User: The target is the bacterial thiamine biosynthesis protein ThiS: MDFRFSRPYKTQVISIRLNGEWQKISETTHLAQLISELRVDIQKVAVAKNLEVVLRSELGNTRMQDGDEIEIFHAVGGG

The starting nanobody, numbered sequentially along its chain: EVQLVESGGGTVQPGGSLRLSCEVSGTTDNIFSSGWDRQAPGKQRELVATINYLGMTSYADSVKGRFAISRDKDKNTVYLEMNNLKPEDTAVYYCDVRYVNEEKARTEVSWGQGTQVTVSS

Structure prediction before any mutation:
């Protein structure tokens, strides 16, 4: 029985374009983790992936793919 | 692997200035952010200032207006300019970097050995 999915998969490093600049990340990094590693207060920013805003509640469950365009910008609003 | 070498600490009088440097070497292409912490004897480690690779900075309230963090991308060096130093700034200052370890495919933090800053008359 060939279980090609049972062979240990090695986690890869991917490249994203963050605020116009290329950055390598682990493929397992979620957006919330990225914001944390950038030392940015997650409550003060909004995040878009490929021009679509990602809800703050989804940042911890949103992975990225090689070549993704990510924008982090200051959230404006009452708050 | 990433290595950090801090320098620029010393003894100064109140009101004096120092510039700390943190030279980062090794595999440096994937740095997310850098920062400075400090720890005085008998006290908890305190975040002082951070800068990320996009140029966003933050500061502890106790140092705002007196300290400035900056980065020279070409030299892979992070600086902390400390002005109007007070006795309460006396501490060991530690530099850190957060980066992707390409071999392990995970984010890691590296710390320097610390550099002593002493503010006394």
């Amino acid at each position: 029985m060939d279980f090609r999915f049972s062979r240990p998969y090695k986690t890869q490093v991917i490249s994203i374009r963050l605020n116009g600049e290329w950055q390598k990340i682990s493929e397992t990094t979620h957006l919330a983790q990225l914001i944390s590693e950038l030392r940015v207060d997650i409550q003060k920013v909004a995040v878009a992936k490929n021009l679509e805003v990602v809800l703050r509640s989804e940042l911890g469950n949103t992975r990225m793919q090689d070549g993704d365009e990510i924008e982090i910008f200051h959230a404006v609003g009452g708050g | 692997e990433v290595q950090l070498v801090e320098s620029g600490g010393g003894t100064v009088q109140p009101g004096g200035s120092l510039r700390l440097s943190c030279e980062v070497s090794g595999t440096t292409d994937n740095i997310f952010s850098s920062g400075w912490d400090r720890q005085a004897p008998g006290k908890q480690r305190e975040l002082v200032a951070t800068i990320n690779y996009l140029g966003m900075t933050s500061y502890a309230d106790s140092v705002k207006g007196r300290f400035a963090i900056s980065r020279d991308k070409d030299k892979n060096t992070v600086y902390l300019e400390m002005n109007n130093l007070k006795p309460e700034d006396t501490a060991v200052y530690y530099c850190d970097v957060r980066y992707v370890n390409e071999e392990k495919a995970r984010t890691e933090v590296s710390w320097g050995q610390g550099t002593q800053v002493t503010v006394s008359s």

Advisor: All structures and outcomes here are computed predictions, and none has been confirmed by experiment.

User: Does T107I in the nanobody tend to improve or spoil binding?

Advisor: It is predicted to spoil it badly, so the starting design remains the parent. T107, in CDR3, rests against target E37. The mutant has no reliable pose to inspect, but a larger, nonpolar side chain may sit poorly beside that carboxylate.

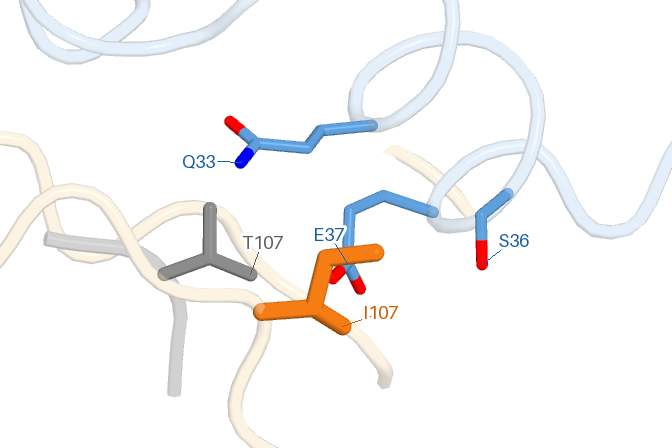
T107I overlaid on the parent's pose near target Q33, S36 and E37, with the old side chain gray, the new one orange and target residues blue. Dashes in these pictures mark polar contacts in a single prediction; some don't hold up in repeat predictions, and the text doesn't count them.

User: What do Y53I and V100F do to the strength of the complex?

Advisor: They strengthen it in the model, and this mutant becomes the parent. In CDR2, Y53 touches target L18, Q23 and L38, whereas I53 keeps only L38. In CDR3, V100 merely grazes target V13, K24 and I25, while F100 lies against all three and S26. Binder L54 and M56 also pick up target I72 and V40, though binder A105 loses its hydrogen bond to target S26. Better nonpolar packing may explain the gain, but neither change can be credited alone.

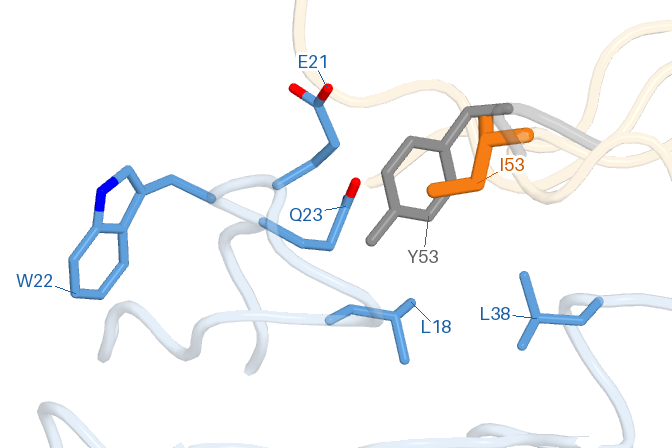
Y53I with target L18, E21, W22, Q23 and L38.

User: Rank the mutant with S33W and R98Q against the parent: which binds more strongly?

Advisor: The parent, by a wide predicted margin. S33, in CDR1, hydrogen-bonds to the backbone of target E37 and touches L38 and R39; W33 retains only R39. In CDR3, Q98 gives up arginine's salt bridge to E37. Binder F32 also loses target I25, L34 and E37, suggesting that the bulky tryptophan may push CDR1 out of place.

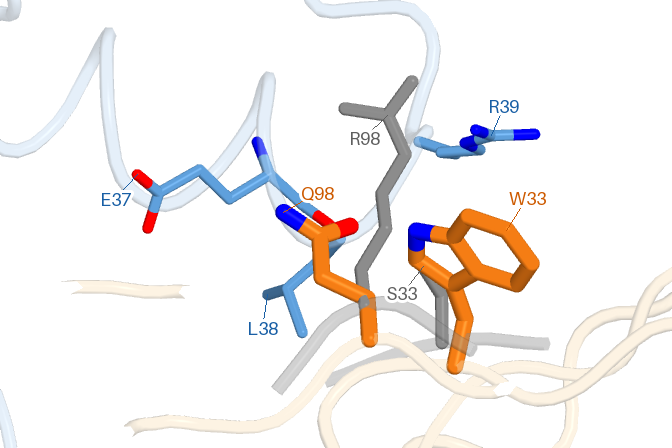
S33W and R98Q with target E37, L38 and R39.

User: Should I expect F32S with F100W to boost binding?

Advisor: No, expect a steep decline. The F32 ring in CDR1 lies against target Q23, I25, L34, E37 and L38. Serine hydrogen-bonds to the E37 backbone but reaches none of the others, and W100 keeps only target S26. Both positions lose their hydrophobic partners, probably more than one hydrogen bond can repay.

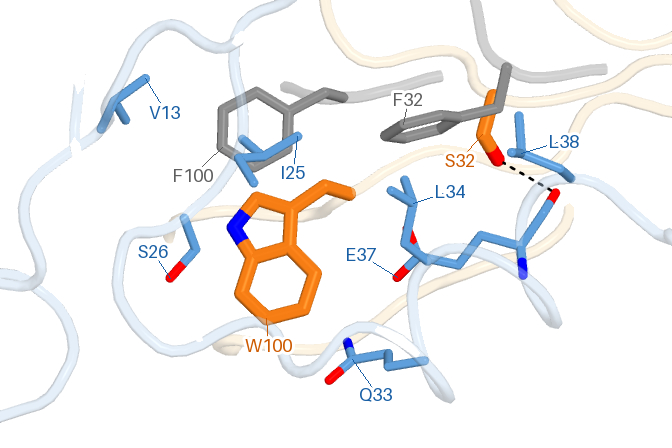
F32S and F100W with target V13, I25, S26, L34, E37 and L38.

User: Would R98E with F100D make a stronger or a weaker candidate?

Advisor: Far weaker, the prediction says, and no dependable pose emerges. E98 would swap the salt bridge to target E37 for a like charge, and D100 would bring a carboxylate to the nonpolar target V13 and I25. Either could be responsible.

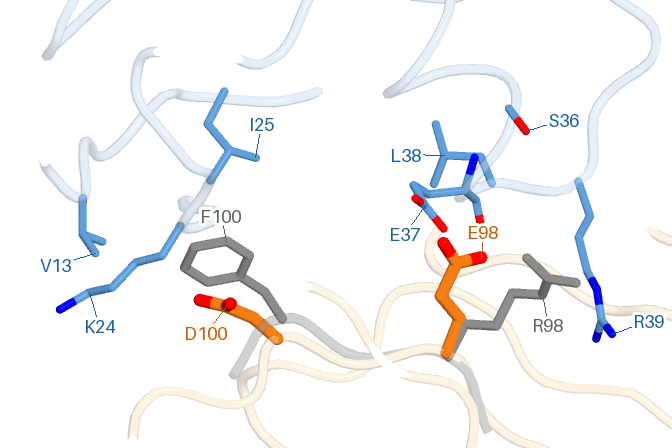
R98E and F100D overlaid on the parent's pose, near target V13, K24, I25, E37 and R39.

User: Imagine the parent with only L54P and R98T changed. How would its affinity compare?

Advisor: Predicted affinity is roughly unchanged, and the parent stays. L54 touches target L18, N19 and I72, while proline keeps only N19. T98 still touches target E37, without the salt bridge, and no longer holds a positive charge near target R39. That relief, or new contacts from binder M56 to target V45 and F73, may offset the losses.

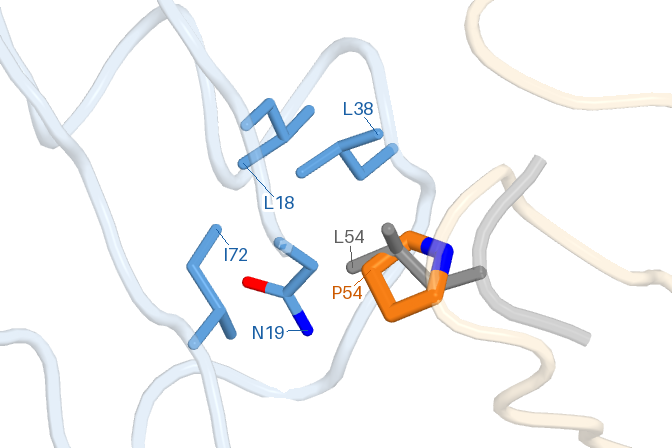
L54P with target L18, N19, L38 and I72.

User: Do N52I and D96E tend to help or hurt binding?

Advisor: They are predicted to hurt it severely, leaving no trustworthy pose. In the parent, N52 in CDR2 hydrogen-bonds to the backbone of target L38, which an isoleucine side chain cannot do. D96 in CDR3 forms a salt bridge with target R39; glutamate keeps the charge but may be too long. Their separate effects are unknown.

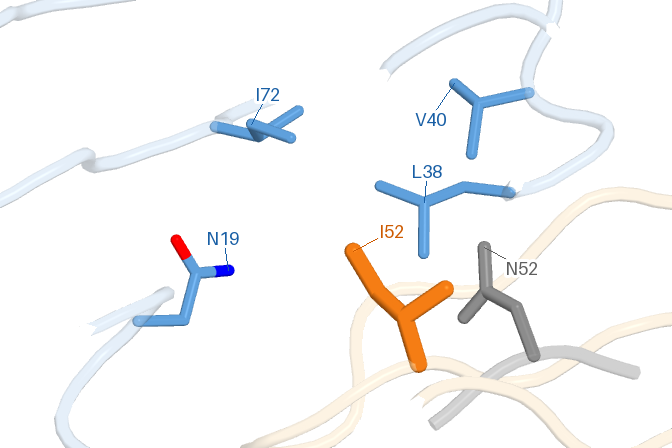
N52I with target N19, L38, V40 and I72.

User: What does F100L do to the strength of the complex?

Advisor: It strengthens the modelled complex and gives the new parent. Leucine keeps target V13, K24 and I25 but lets go of S26, whose hydrogen bond to the binder's A105 backbone returns. Binder I53 gains target Q23, although binder R98 loses its salt bridge. Leucine plausibly covers the hydrophobic patch while leaving the loop more room than a ring does.

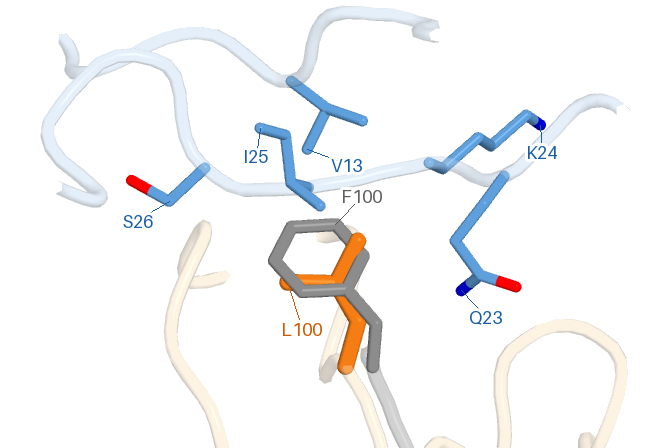
F100L with target V13, Q23, K24, I25 and S26.

User: Which ranks higher for binding, L54Y or the parent?

Advisor: The parent is predicted to bind more strongly. Tyrosine keeps target L18 and N19, adds L38 and hydrogen-bonds to the L18 backbone. However, it loses target I72, and binder I53 comes away from target Q23. The ring may fit less well here despite its extra bond.

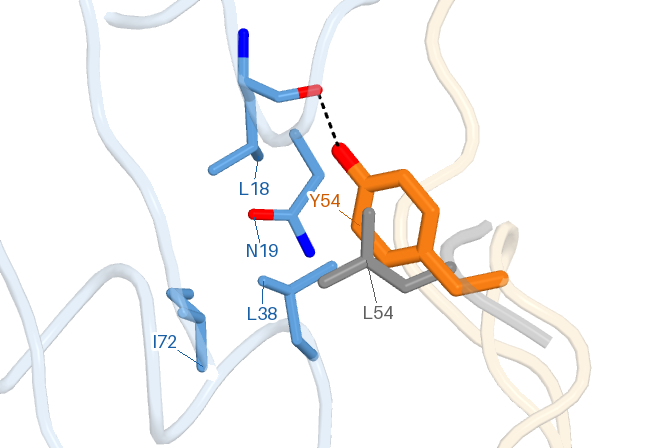
L54Y with target L18, N19, L38 and I72.

User: Should I expect a boost from F32I, N52M and L54F together?

Advisor: No, the prediction is a decline. I32 touches target Q23 and L38 but loses I25, L34 and E37. M52 stays against L38 without the backbone hydrogen bond. F54 keeps leucine's partners and adds L38, so the clearer losses are at binder positions 32 and 52, though no change is isolated.

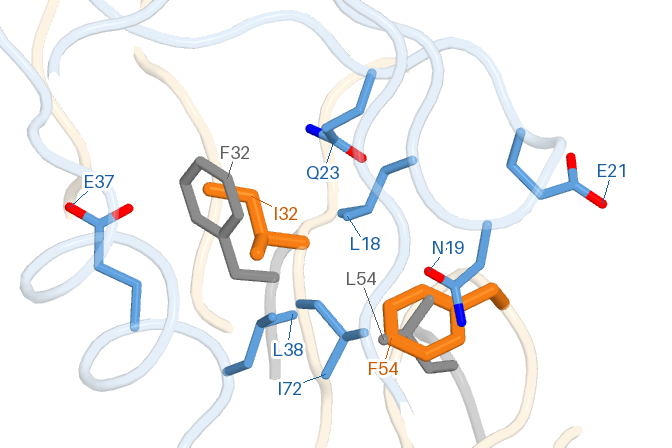
F32I and L54F with target L18, N19, Q23, E37, L38 and I72.

User: Is a mutant with S34F, L100V and T107S a stronger or a weaker candidate?

Advisor: Stronger, by prediction, and all three changes pass into the new parent. In CDR1, S34 only brushes target R39, whereas F34 hydrogen-bonds to it through the binder's backbone. V100 keeps target K24 and I25 but drops V13. S107 still touches target E37, without the hydrogen bond that T107 makes in the parent.

Binder D29 also gains a salt bridge to target K24, and binder I31 and S33 gain hydrogen bonds to target Q23 and R39. A better-seated CDR1 may be the cause, though the credit belongs to the set.

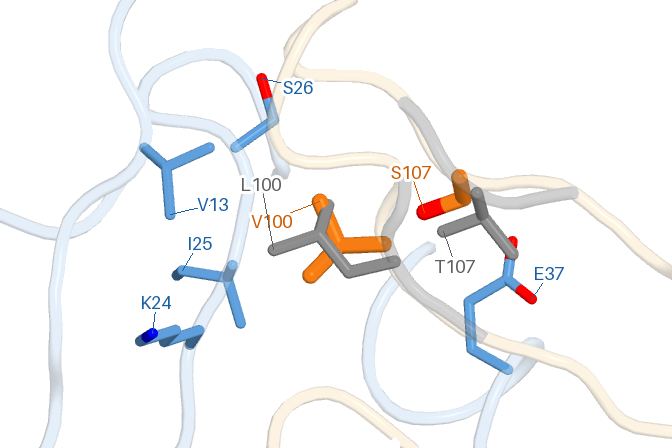
L100V and T107S with target V13, K24, I25, S26 and E37.

User: Suppose S58E is the only difference from the parent. How does affinity compare?

Advisor: It is computed to be about the same, so the change is not kept. S58, in CDR2, skims target R39, and glutamate only skims R39, V40, D41 and K44. No salt bridge forms, which may be why the charge adds nothing.

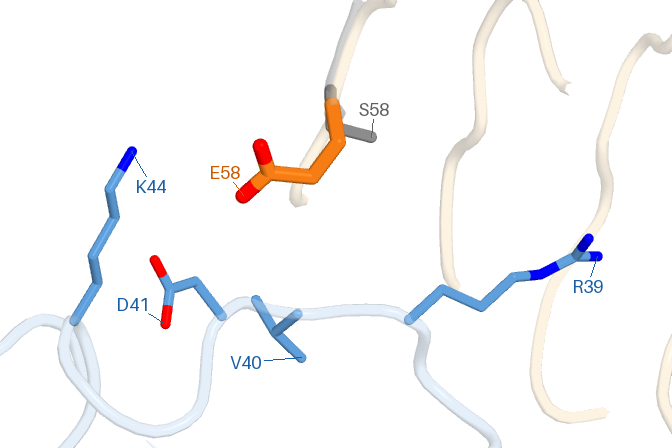
S58E with target R39, V40, D41 and K44.

User: Does V109T tend to improve or spoil binding?

Advisor: Neither, in the model, and the parent stays. Neither valine nor the similarly shaped threonine makes a lasting target contact from this CDR3 position.

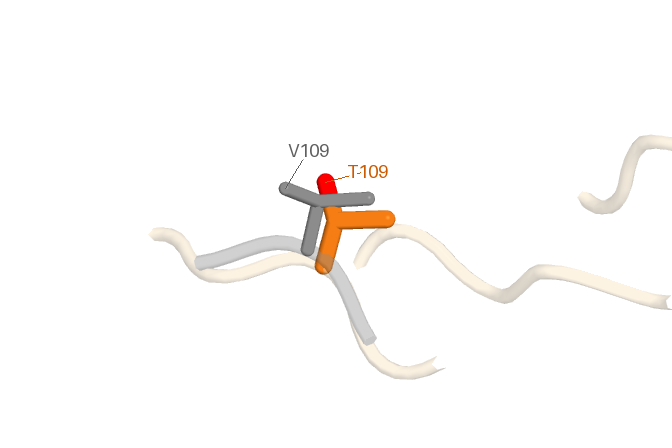
V109T, with no target residue close enough to draw.

User: What do F32N, R98Q and E102W do to the strength of the complex?

Advisor: They are predicted to weaken it greatly. N32 hydrogen-bonds to target Q23 and E37 but abandons I25 and L34. Q98 loses the salt bridge to target E37, and W102, in CDR3, loses the one to target K24. The tryptophan spreads over target V13, K24, I25 and S26, while binder V100 loses its hold there. The new contacts apparently cannot replace the old.

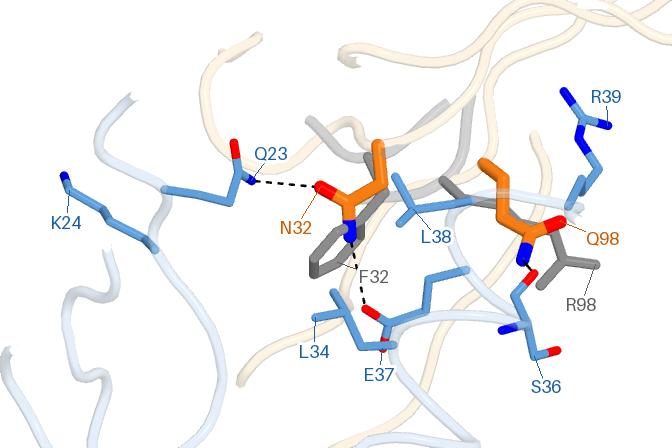
F32N and R98Q with target Q23, K24, L34, E37 and R39.

User: Rank S33G, F34E and E102D, taken together, against the parent.

Advisor: The parent comes out far stronger in the prediction. E34 preserves the backbone bond to target R39, and D102 preserves the salt bridge to target K24. G33, however, loses serine's hydrogen bonds to target E37 and R39 and its contact with L38. That makes glycine the likeliest culprit, though it is not tested alone.

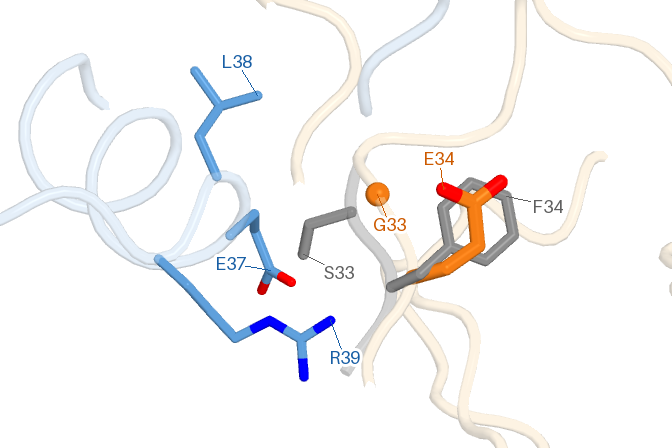
S33G and F34E with target E37, L38 and R39.

User: Should I expect F34Q with G35Y to boost binding?

Advisor: No, expect a large drop. F34 bonds to target R39 through its backbone and G35 just reaches it, but neither replacement holds any steady contact. Binder S33 loses its side-chain hydrogen bond to R39, and binder D96 loses its salt bridge. The tyrosine may crowd the space this arginine needs.

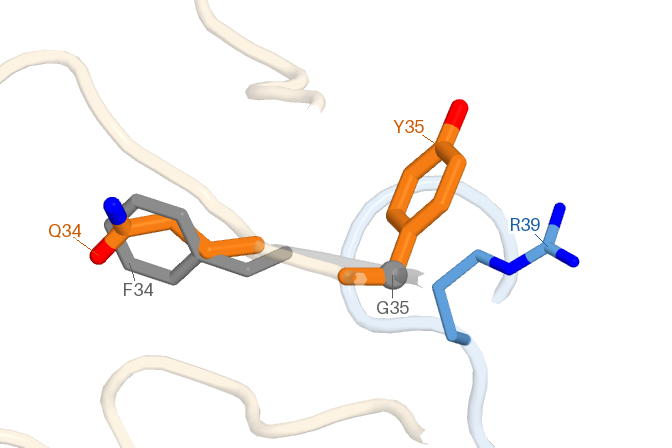
F34Q and G35Y with target R39.

User: Would N52W with R98Y be a stronger or a weaker candidate?

Advisor: Much weaker, as modelled, with no credible pose. Large rings replace both N52, which bonds to the target's L38 backbone, and R98, which pairs with target E37. Crowding and the loss of those polar links are plausible causes.

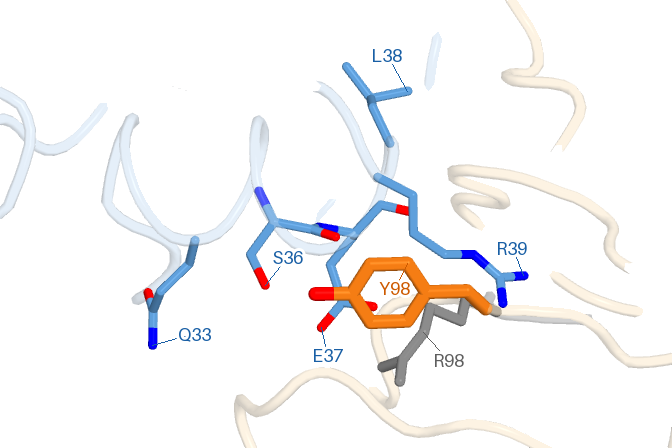
R98Y overlaid on the parent's pose, near target Q33, S36, E37, L38 and R39.

User: Which design is best overall, and what does this target want?

Advisor: The best is the standing parent, predicted to bind far better than the start: EVQLVESGGGTVQPGGSLRLSCEVSGTTDNIFSFGWDRQAPGKQRELVATINILGMTSYADSVKGRFAISRDKDKNTVYLEMNNLKPEDTAVYYCDVRYVNEEKARSEVSWGQGTQVTVSS

It carries S34F, Y53I and T107S, with position 100 back at valine.

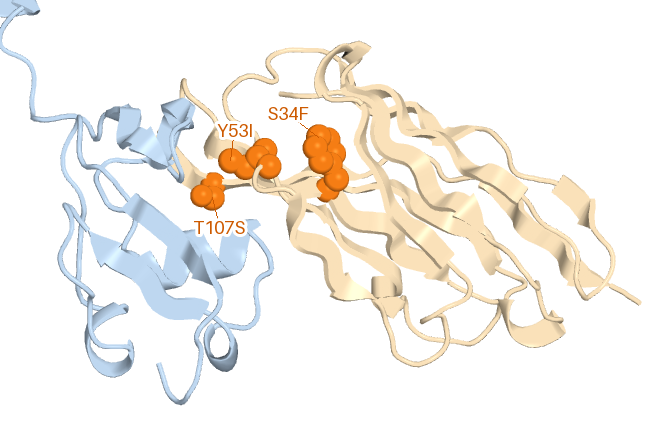
The final complex, with the target pale blue, the binder pale orange and side chains that differ from the start as orange spheres.

The predictions favor a binder that grips target E37, L38 and R39 with compact polar side chains: S33 and N52 for hydrogen bonds, and D96 for a salt bridge. Binder R98 pairs with E37, though one mutant does as well with threonine there. Target K24 is met by the acidic binder residues D29 and E102.

For the target's nonpolar surfaces, they favor binder F32 against I25 and L34, leucine or valine at 100 beside I25, and leucine over a ring at 54 near L18 and I72. The best design also has I53 against target L38, F34 beside R39 and a small polar residue at 107 by E37, while the changes tried at 58 and 109 matter little.

They argue against isoleucine at binder position 107 and, on the evidence of combined changes, against replacing F32, S33 or N52, putting a charge at 100, or adding bulk at 35 beside target R39.